# Swapping residues in a minibinder against an Aristolochia Bet v I family protein

The target was the Bet v I/Major latex protein domain-containing protein from Aristolochia, possibly a single domain of it.

Target sequence: MRGKKISEIDVAFPASVVWDVYSTRKLSEVVKTIPNFRGKQEVIGDGGVGTIISGELPPGGPYGAYREKWVTIDHENRVKETDTIEGGVLDVGFVFYRLRFEIAEEGPNASRIKTIIMYEIKDEFAAGNEYIADQNLAQMETMARAVVKYLDDTNAAAAAAAAAPLPL

Starting minibinder: MFFSLEGRLEWQRRKLAAIAARMKKEGKDPSKEQASFKKVLKKAKELKKAIADGAPEEEVEKLMDEVLALFAELAALFEEYEAQ

Predicted structure:
């Protein structure tokens, strides 16, 4: 069985600023700021196409260890895609699992984060485990909100530095 | 991909339902597994309430540690049953 799940959120930041977080290792740093994140991630590679995220998760979920590969980084169209290549959802009946992020310009200070999960799951696992894609989509929305918070905090710090009084 | 508190709760709920049904067909008692999941639910509600009430970071971290320990406890019961 093949499926697709989509989420969109509007954010009050330029698309280039949001894209800089999604297209680089900064995204992994943002994930670590999510409250109650208790996983481990290792970034293997130079941060371009072919980069591997090797991760471990706490017990109590459907899987514990996974690897994801960065298969697309399209700076012109602001598109990033990652594939689960080992473990993770592949341990629970999925045979294909791709995250796609599209960062669309909605104005000079506004953008839209579109998250797409494209997947194939073995028919015998679909009734029991397809819902995992819905939960992962919701978690990608949590990550998107963490990106917005990171940008707000960074923007506030820059504004505070610019407004600092001169000595004397 | 990382997995949320709600995602882990739903996974364990579904897993418990399946295991309890199999145990009952085998004449086995799922009470220990069911009691363990009730502890998970109670602690998860306490954590969610603490977050909603703006509790100190230390309290939220402690409650999260307790939730994860209970997740591990129930997962171990599932593994023990399935190893038989």

All structures here were computed, and every verdict on binding is a prediction from a modeled interface, not a measurement.

## Round 1: Glu6Ser

Glu6, in the binder's first helix, only grazed the target's Gln135. Swapping it for serine was predicted to leave the stability of the complex about the same, so the starting design remained the parent sequence. Ser6 made the same faint contact, suggesting that neither the charge nor the length of glutamate mattered much here.

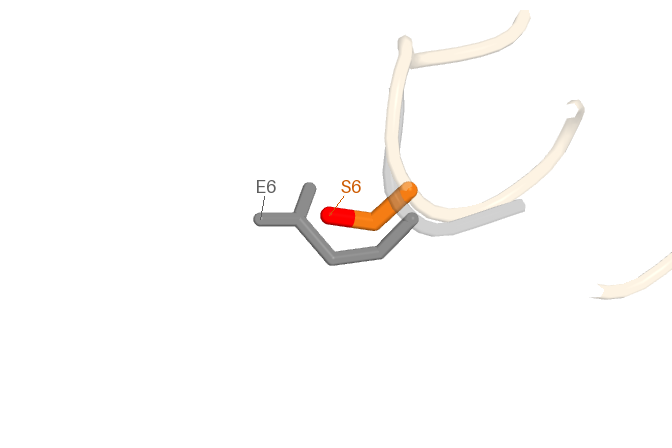
Glu6Ser, with no target residue near enough to draw; close-ups show the old side chain in gray, the new one in orange and target residues in blue. These views use one predicted model apiece and draw its polar contacts as dashes; the text follows the consensus of the predictions, so the two can differ.

## Round 2: Gly7Ala

The neighboring Gly7 also had just a slight contact with the target's Gln135. With alanine there, predicted stability hardly moved, and the swap was not kept. The new methyl group packed against Gln135, and binder residues Phe3 and Ser4 gained backbone hydrogen bonds to the target's Gln139. There was evidently room for a side chain, but these additions brought no clear benefit.

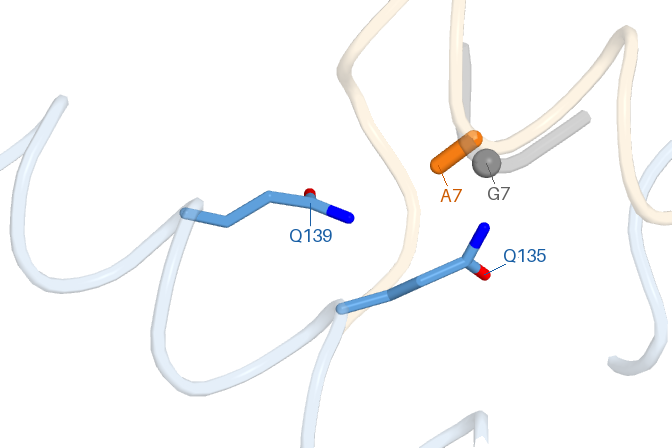
Gly7Ala with target residues Gln135 and Gln139.

## Round 3: Ala72Ser

Ala72, in the binder's third helix, rested against Pro59 in a target loop. Serine was predicted to be neutral for the complex and was set aside. Ser72 touched the proline more lightly, so this small nonpolar contact probably contributed little.

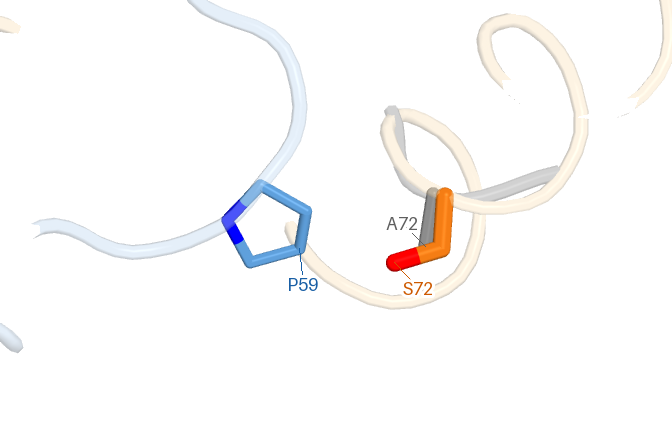
Ala72Ser beside the target's Pro59.

## Round 4: Gly7Tyr + Leu68Glu

Gly7 lay at the edge of the target's Gln135, while Leu68, in the third helix, packed against the target's Arg38 and Pro58. Together, the swaps were predicted to destabilize the complex severely, and both were dropped.

The variant could not be placed reliably on the target, leaving no new contacts to interpret. Tyrosine may have been too bulky, or glutamate may have put a charge where a nonpolar surface was needed. This round could not separate the two.

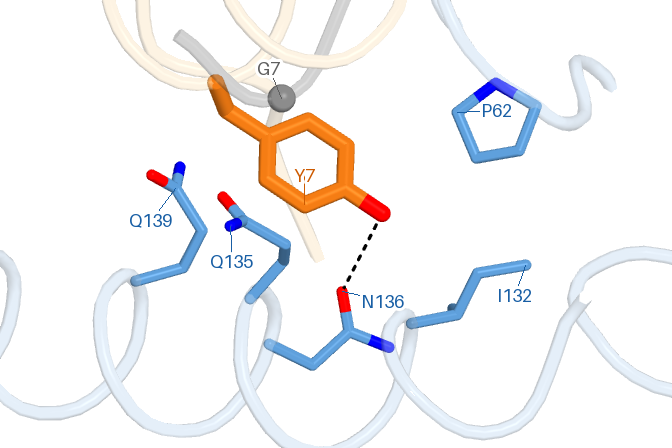
Gly7Tyr with the target's Pro62, Ile132, Gln135, Asn136 and Gln139.

## Round 5: Met64Ile

Met64, in the third helix, lay against the target's Asn36 and Arg38. The prediction for isoleucine showed no real change in stability, and the parent sequence stood. The shorter, branched side chain still packed on Arg38 but no longer on Asn36, which suggests that the latter contact was dispensable.

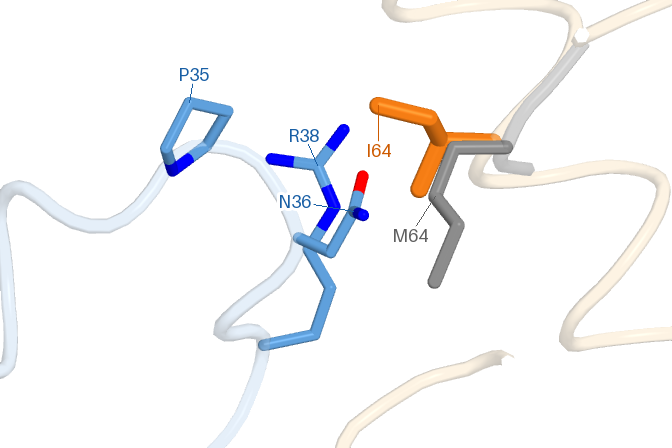
Met64Ile near target residues Pro35, Asn36 and Arg38.

## Round 6: Arg14Lys

Arg14, in the first helix, hydrogen-bonded to the backbone of the target's Gly128 and packed against its Tyr131. Lysine was predicted to destabilize the complex and was rejected.

Lys14 kept the tyrosine contact but lost the hydrogen bond. Elsewhere, the binder's Trp11 gained packing on the target's Gly60 but lost its hydrogen bond to Gly61, and the binder's Glu61 lost a salt bridge to the target's Arg38. Since both side chains are positive, the difference probably lay in arginine's longer reach and its broad array of hydrogen-bond donors.

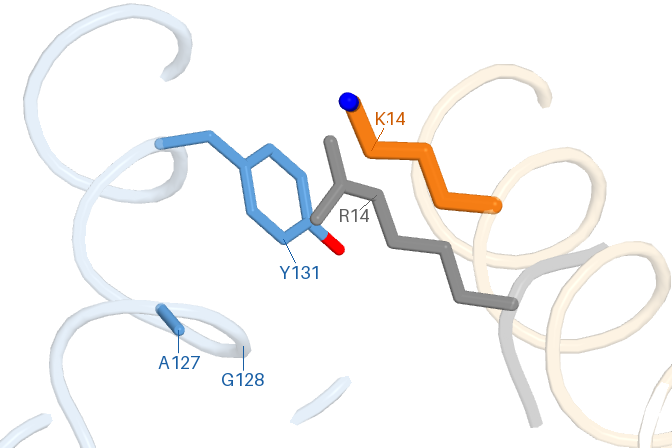
Arg14Lys with the target's Ala127, Gly128 and Tyr131.

## Round 7: Phe2Asn + Phe71Tyr

Phe2, in the binder's N-terminal loop, nestled among the target's Val31, Ile34, Phe37, Gln139 and Met140. Phe71, in the third helix, packed on the target's Gly60. The modeled complex was destabilized by this pair, and neither swap was retained.

Asn2 made a backbone hydrogen bond to the target's Tyr63 but none of the former packing, and Tyr71 only skimmed Pro59 and Gly60. The binder's Trp11 hydrogen bond and Glu61 salt bridge also disappeared. Removing an aromatic ring from a largely hydrophobic pocket is the likelier cause, although neither swap was tested alone.

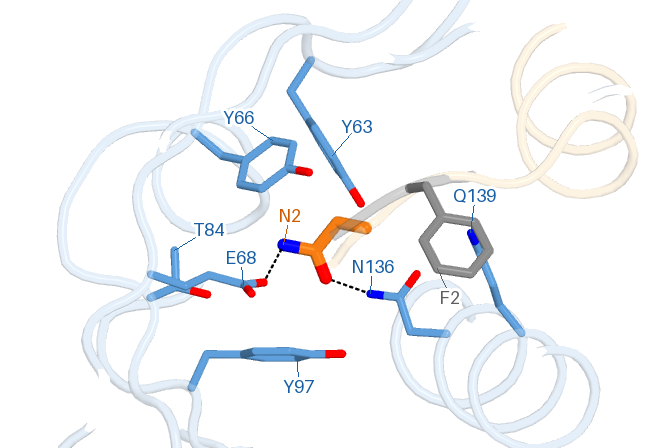
Phe2Asn amid target residues including Tyr63, Tyr66, Glu68, Asn136 and Gln139.

## Round 8: Gln12Asn + Leu68Met

Gln12, in the first helix, barely reached the target's Gly60, and Leu68 sat against the target's Arg38 and Pro58. Predicted stability was essentially unchanged by the two swaps, so the parent sequence stayed as it was.

The binder's Asn12 and Arg8 both gained hydrogen bonds to the Gly60 backbone, while Met68 packed on Pro58 alone. Gains and losses may have canceled, or each may have been minor.

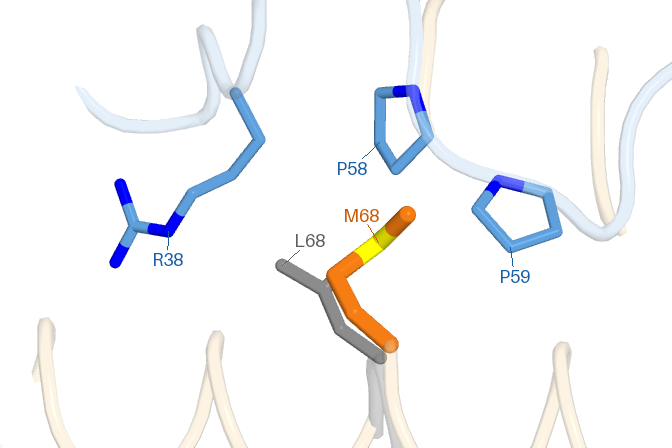
Leu68Met with the target's Arg38, Pro58 and Pro59.

## Round 9: Ser4Asn

Ser4, in the N-terminal loop, brushed the target's Gln139. Asparagine was predicted to stabilize the complex, and this variant became the parent sequence.

Asn4 hydrogen-bonded to the backbone of the target's Gln135 and packed against Gln139. Its amide extends farther than serine's hydroxyl and probably helped fasten the loop to this target helix. Nearby, the binder's Met1, Phe2 and Phe3 gained packing on the target's Gly88, Met143 and Arg38, respectively. The gain came even though the binder's Arg8 lost its packing on Pro58 and Trp11 its hydrogen bond to Gly61.

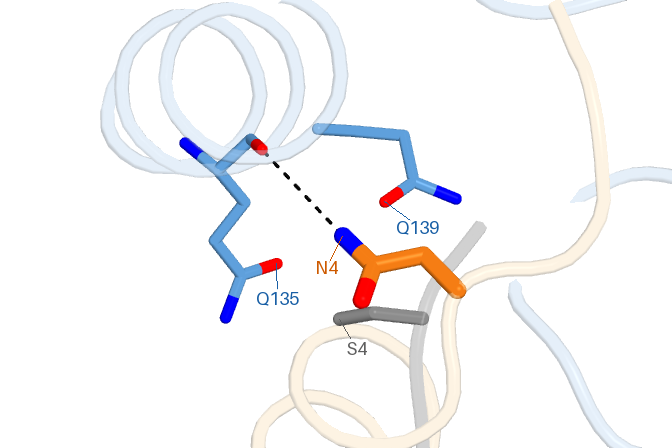
Ser4Asn with target residues Gln135 and Gln139.

## Round 10: Leu68Glu

In the new parent sequence, Leu68 still packed against the target's Arg38 and Pro58. On its own, glutamate was predicted to destabilize the complex, so leucine stayed.

Glu68 lay against Arg38 without forming a salt bridge, and the Pro58 contact vanished. Contacts of the binder's Met1 and Phe3 shifted as well. Leucine and methionine had both covered the proline, so the site appears to prefer a nonpolar side chain despite the nearby positive charge. This swap may explain part of the result in round 4, though that larger loss arose in a different parent sequence.

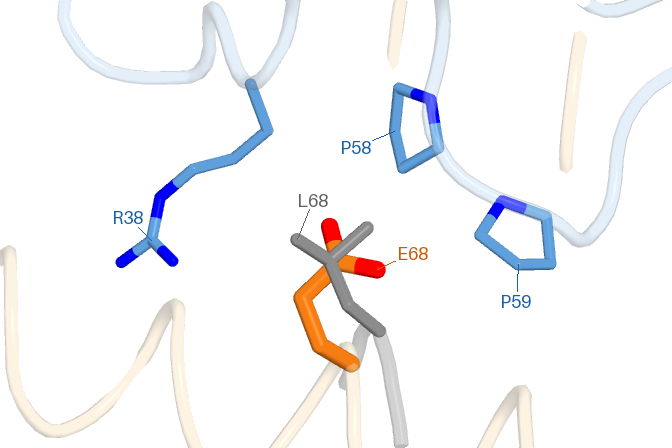
Leu68Glu near the target's Arg38, Pro58 and Pro59.

## Round 11: Leu5Tyr

Leu5, at the start of the first helix, made glancing contact with the target's Asn36. A less stable complex was predicted with tyrosine, and the swap was discarded.

Tyr5 did pack on Asn36, but the binder's Met1 lost its packing on the target's Tyr63 and Gly88 and its backbone hydrogen bond to Tyr66. The larger ring may have shifted the N-terminal loop, trading more valuable contacts for a modest one.

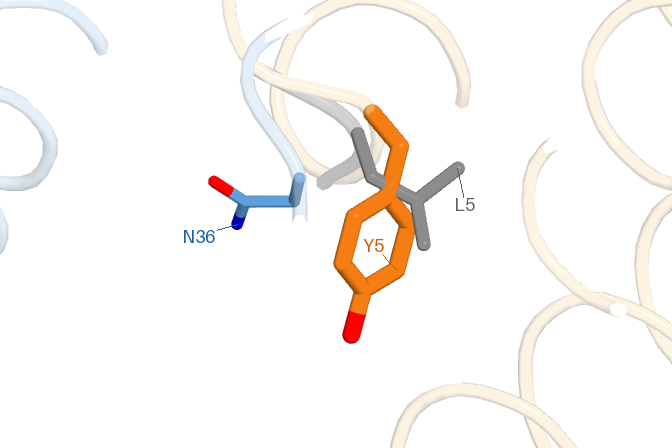
Leu5Tyr beside the target's Asn36.

## Round 12: Arg8Thr + Trp11Tyr

Both positions lie in the first helix and faced the same target loop. Arg8 hydrogen-bonded to the backbone of Pro58 and Pro59 and packed on Gly60 and Gly61, while Trp11 packed on Gly61 and Pro62. In combination, the swaps were predicted to stabilize the complex, and both entered the parent sequence.

Thr8 only grazed the two glycines, whereas Tyr11 covered Gly60, Gly61 and Pro62. Glycines leave the backbone exposed for a flat ring to lie on, and two smaller side chains may have let the helix settle more comfortably. Still, the contacts do not readily explain a gain that cost Arg8's hydrogen bonds, and neither swap can be credited alone.

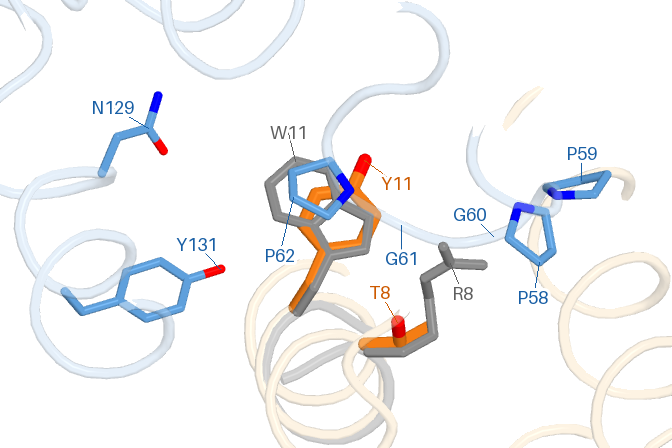
Arg8Thr + Trp11Tyr along the target loop from Pro58 to Pro62, with Asn129 and Tyr131 also drawn.

## Round 13: Gly7Leu

Gly7 still offered no more than a light touch to the target's Gln135. Leucine stabilized the complex in the prediction and was carried forward.

Leu7 packed against the target's Pro62, Tyr63, Tyr131, Ile132 and Gln135, bridging a loop and a helix, and the binder's Arg14 regained its hydrogen bond to the Gly128 backbone. Leucine probably filled a mostly nonpolar hollow that alanine had been too small to span. It also favors helices more than glycine does. Whether tyrosine was too large remained uncertain, since it had only been tried alongside Leu68Glu.

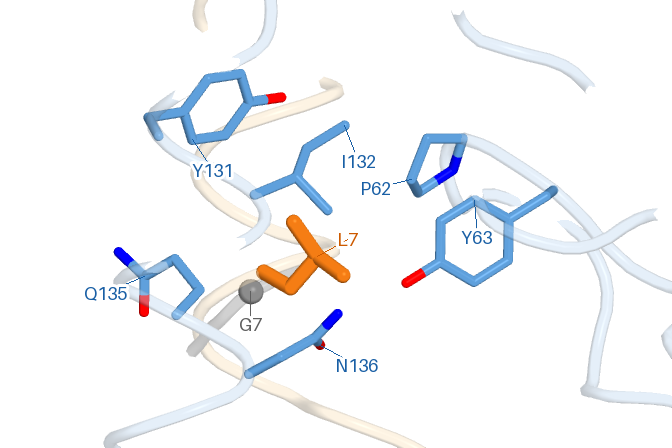
Gly7Leu among the target's Pro62, Tyr63, Tyr131, Ile132, Gln135 and Asn136.

## Round 14: Glu10Leu

Glu10, one helical turn farther along, packed against the target's Tyr131. Leucine here was predicted to destabilize the complex sharply and was not adopted.

No dependable bound arrangement emerged, and the single packing contact of Glu10 does not explain so large an effect. A polar side chain may be needed at this edge of the interface, or glutamate may help position the binder's Arg14, but both ideas are conjecture.

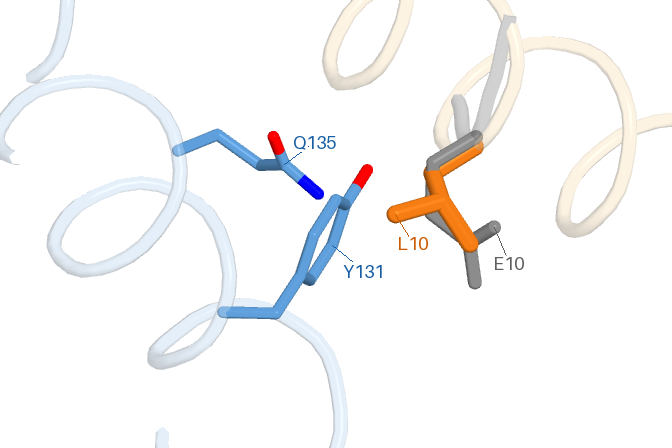
Glu10Leu, laid onto the pose of the parent sequence, with the target's Tyr131 and Gln135.

## Round 15: Met1Gln + Leu7Gly

Met1 made backbone hydrogen bonds to the target's Gln41 and Tyr66 and packed on Leu57, Tyr63 and Tyr66. Leu7 occupied the hollow between the target's Pro62 and the helix bearing Ile132. These swaps together were predicted to destabilize the complex, leaving the parent sequence unchanged.

Gln1 kept both hydrogen bonds and added one to the target's Glu68, but lost the Leu57 packing. Gly7 retained only a faint contact with Gln135, and the binder's Arg14 lost its bond to Gly128. Undoing round 13 could account for the loss, so the effect of Gln1 itself remained unknown.

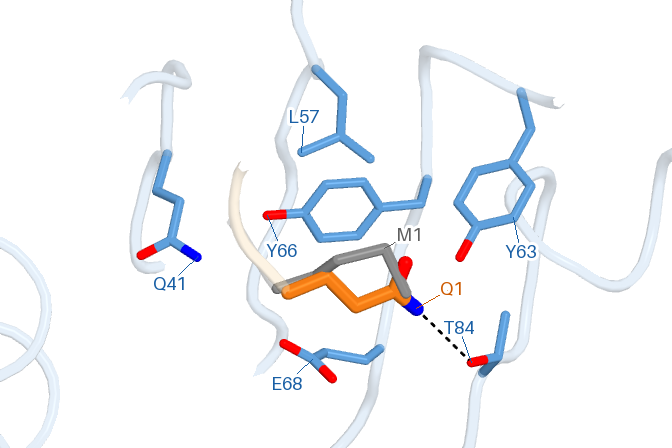
Met1Gln with target residues including Gln41, Leu57, Tyr63, Tyr66 and Glu68.

## Round 16: Gln12Ser

In the current parent sequence, Gln12 hydrogen-bonded to the backbone of the target's Gly60. With serine, the complex was predicted to be destabilized, and glutamine was retained. Ser12 hardly touched Gly60 and made no hydrogen bond. It was probably too short, whereas asparagine, another amide, had reached this backbone in round 8.

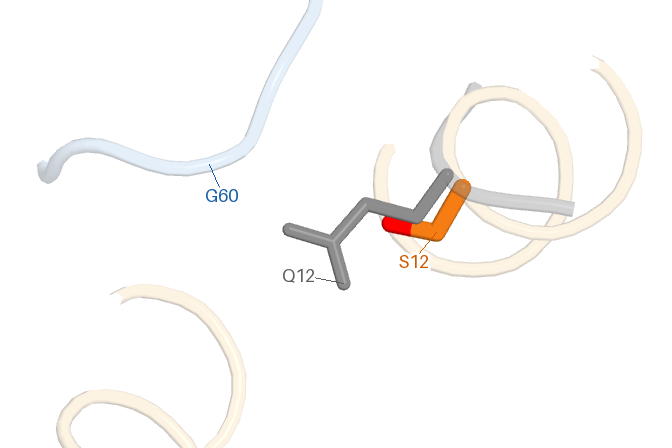
Gln12Ser beside the target's Gly60.

## Round 17: Ala75Leu

Ala75, in the third helix, sat on the fringe of the target's Gly60. Leucine made no appreciable difference to predicted stability and was not kept. Leu75 was just as marginal a contact, while the binder's Thr8 gained packing on Gly60 and Leu7 lost it on the target's Tyr63. The extra bulk apparently had no pocket to fill.

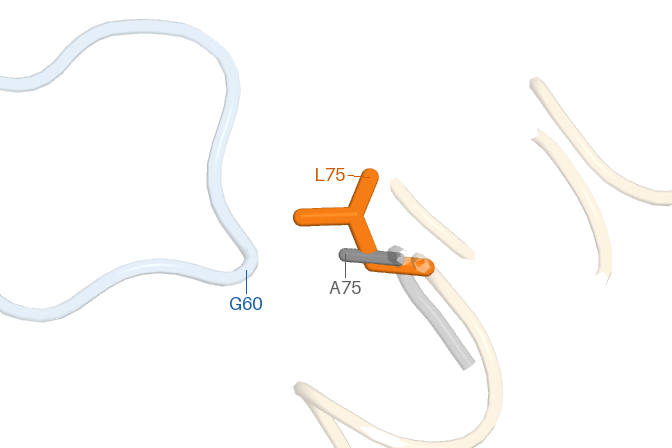
Ala75Leu near the target's Gly60.

## The resulting design

The best design was the parent sequence from round 13, carrying Ser4Asn + Gly7Leu + Arg8Thr + Trp11Tyr. Its interface was modeled with confidence, and its complex was predicted to be far more stable than that of the starting design.

Final minibinder: MFFNLELTLEYQRRKLAAIAARMKKEGKDPSKEQASFKKVLKKAKELKKAIADGAPEEEVEKLMDEVLALFAELAALFEEYEAQ

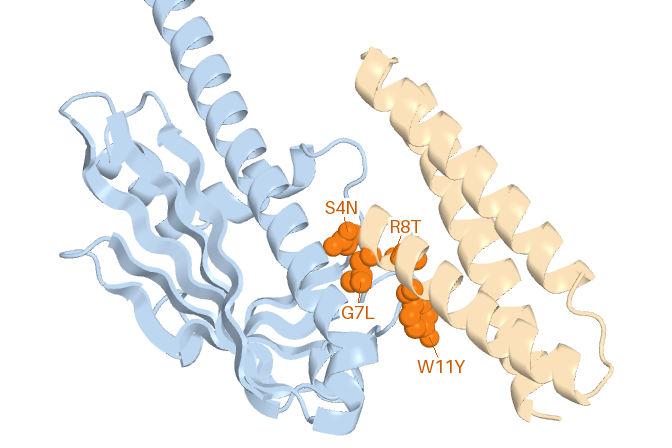
The whole final complex, with the target in pale blue, the binder in pale orange and side chains that differ from the start as orange spheres.

## What this target wants from a binder

The predictions favored an N-terminal loop held closely against the target. The binder's Met1 lay on the target's Leu57, Tyr63 and Tyr66, and Phe3 on Arg38 and Pro58. Phe2 filled the pocket lined by Val31, Ile34, Phe37, Met140 and Met143, which appeared to suit a large hydrophobic side chain. At binder position 4, asparagine was favored for reaching the Gln135 backbone.

In the first helix, the predictions favored leucine at position 7 to fill the hollow, and threonine at 8 with tyrosine at 11, as a pair, against the target's glycine-rich loop. They also favored glutamate at 10, an amide at 12 to reach the Gly60 backbone, and arginine at 14 to reach that of Gly128. In the third helix, a nonpolar residue was preferred at 68 over the target's Pro58, while the binder's Asp65, never varied, formed a salt bridge with the target's Arg38. Binder positions 6, 64, 72 and 75 were indifferent to the swaps tried.

The predictions argued against tyrosine at binder position 5, glycine at 7, serine at 12, lysine at 14, glutamate at 68 and especially leucine at 10. The pairs Phe2Asn + Phe71Tyr and Gly7Tyr + Leu68Glu were also disfavored. Added bulk was predicted to help where it filled a real hollow, but not at the margins of the interface.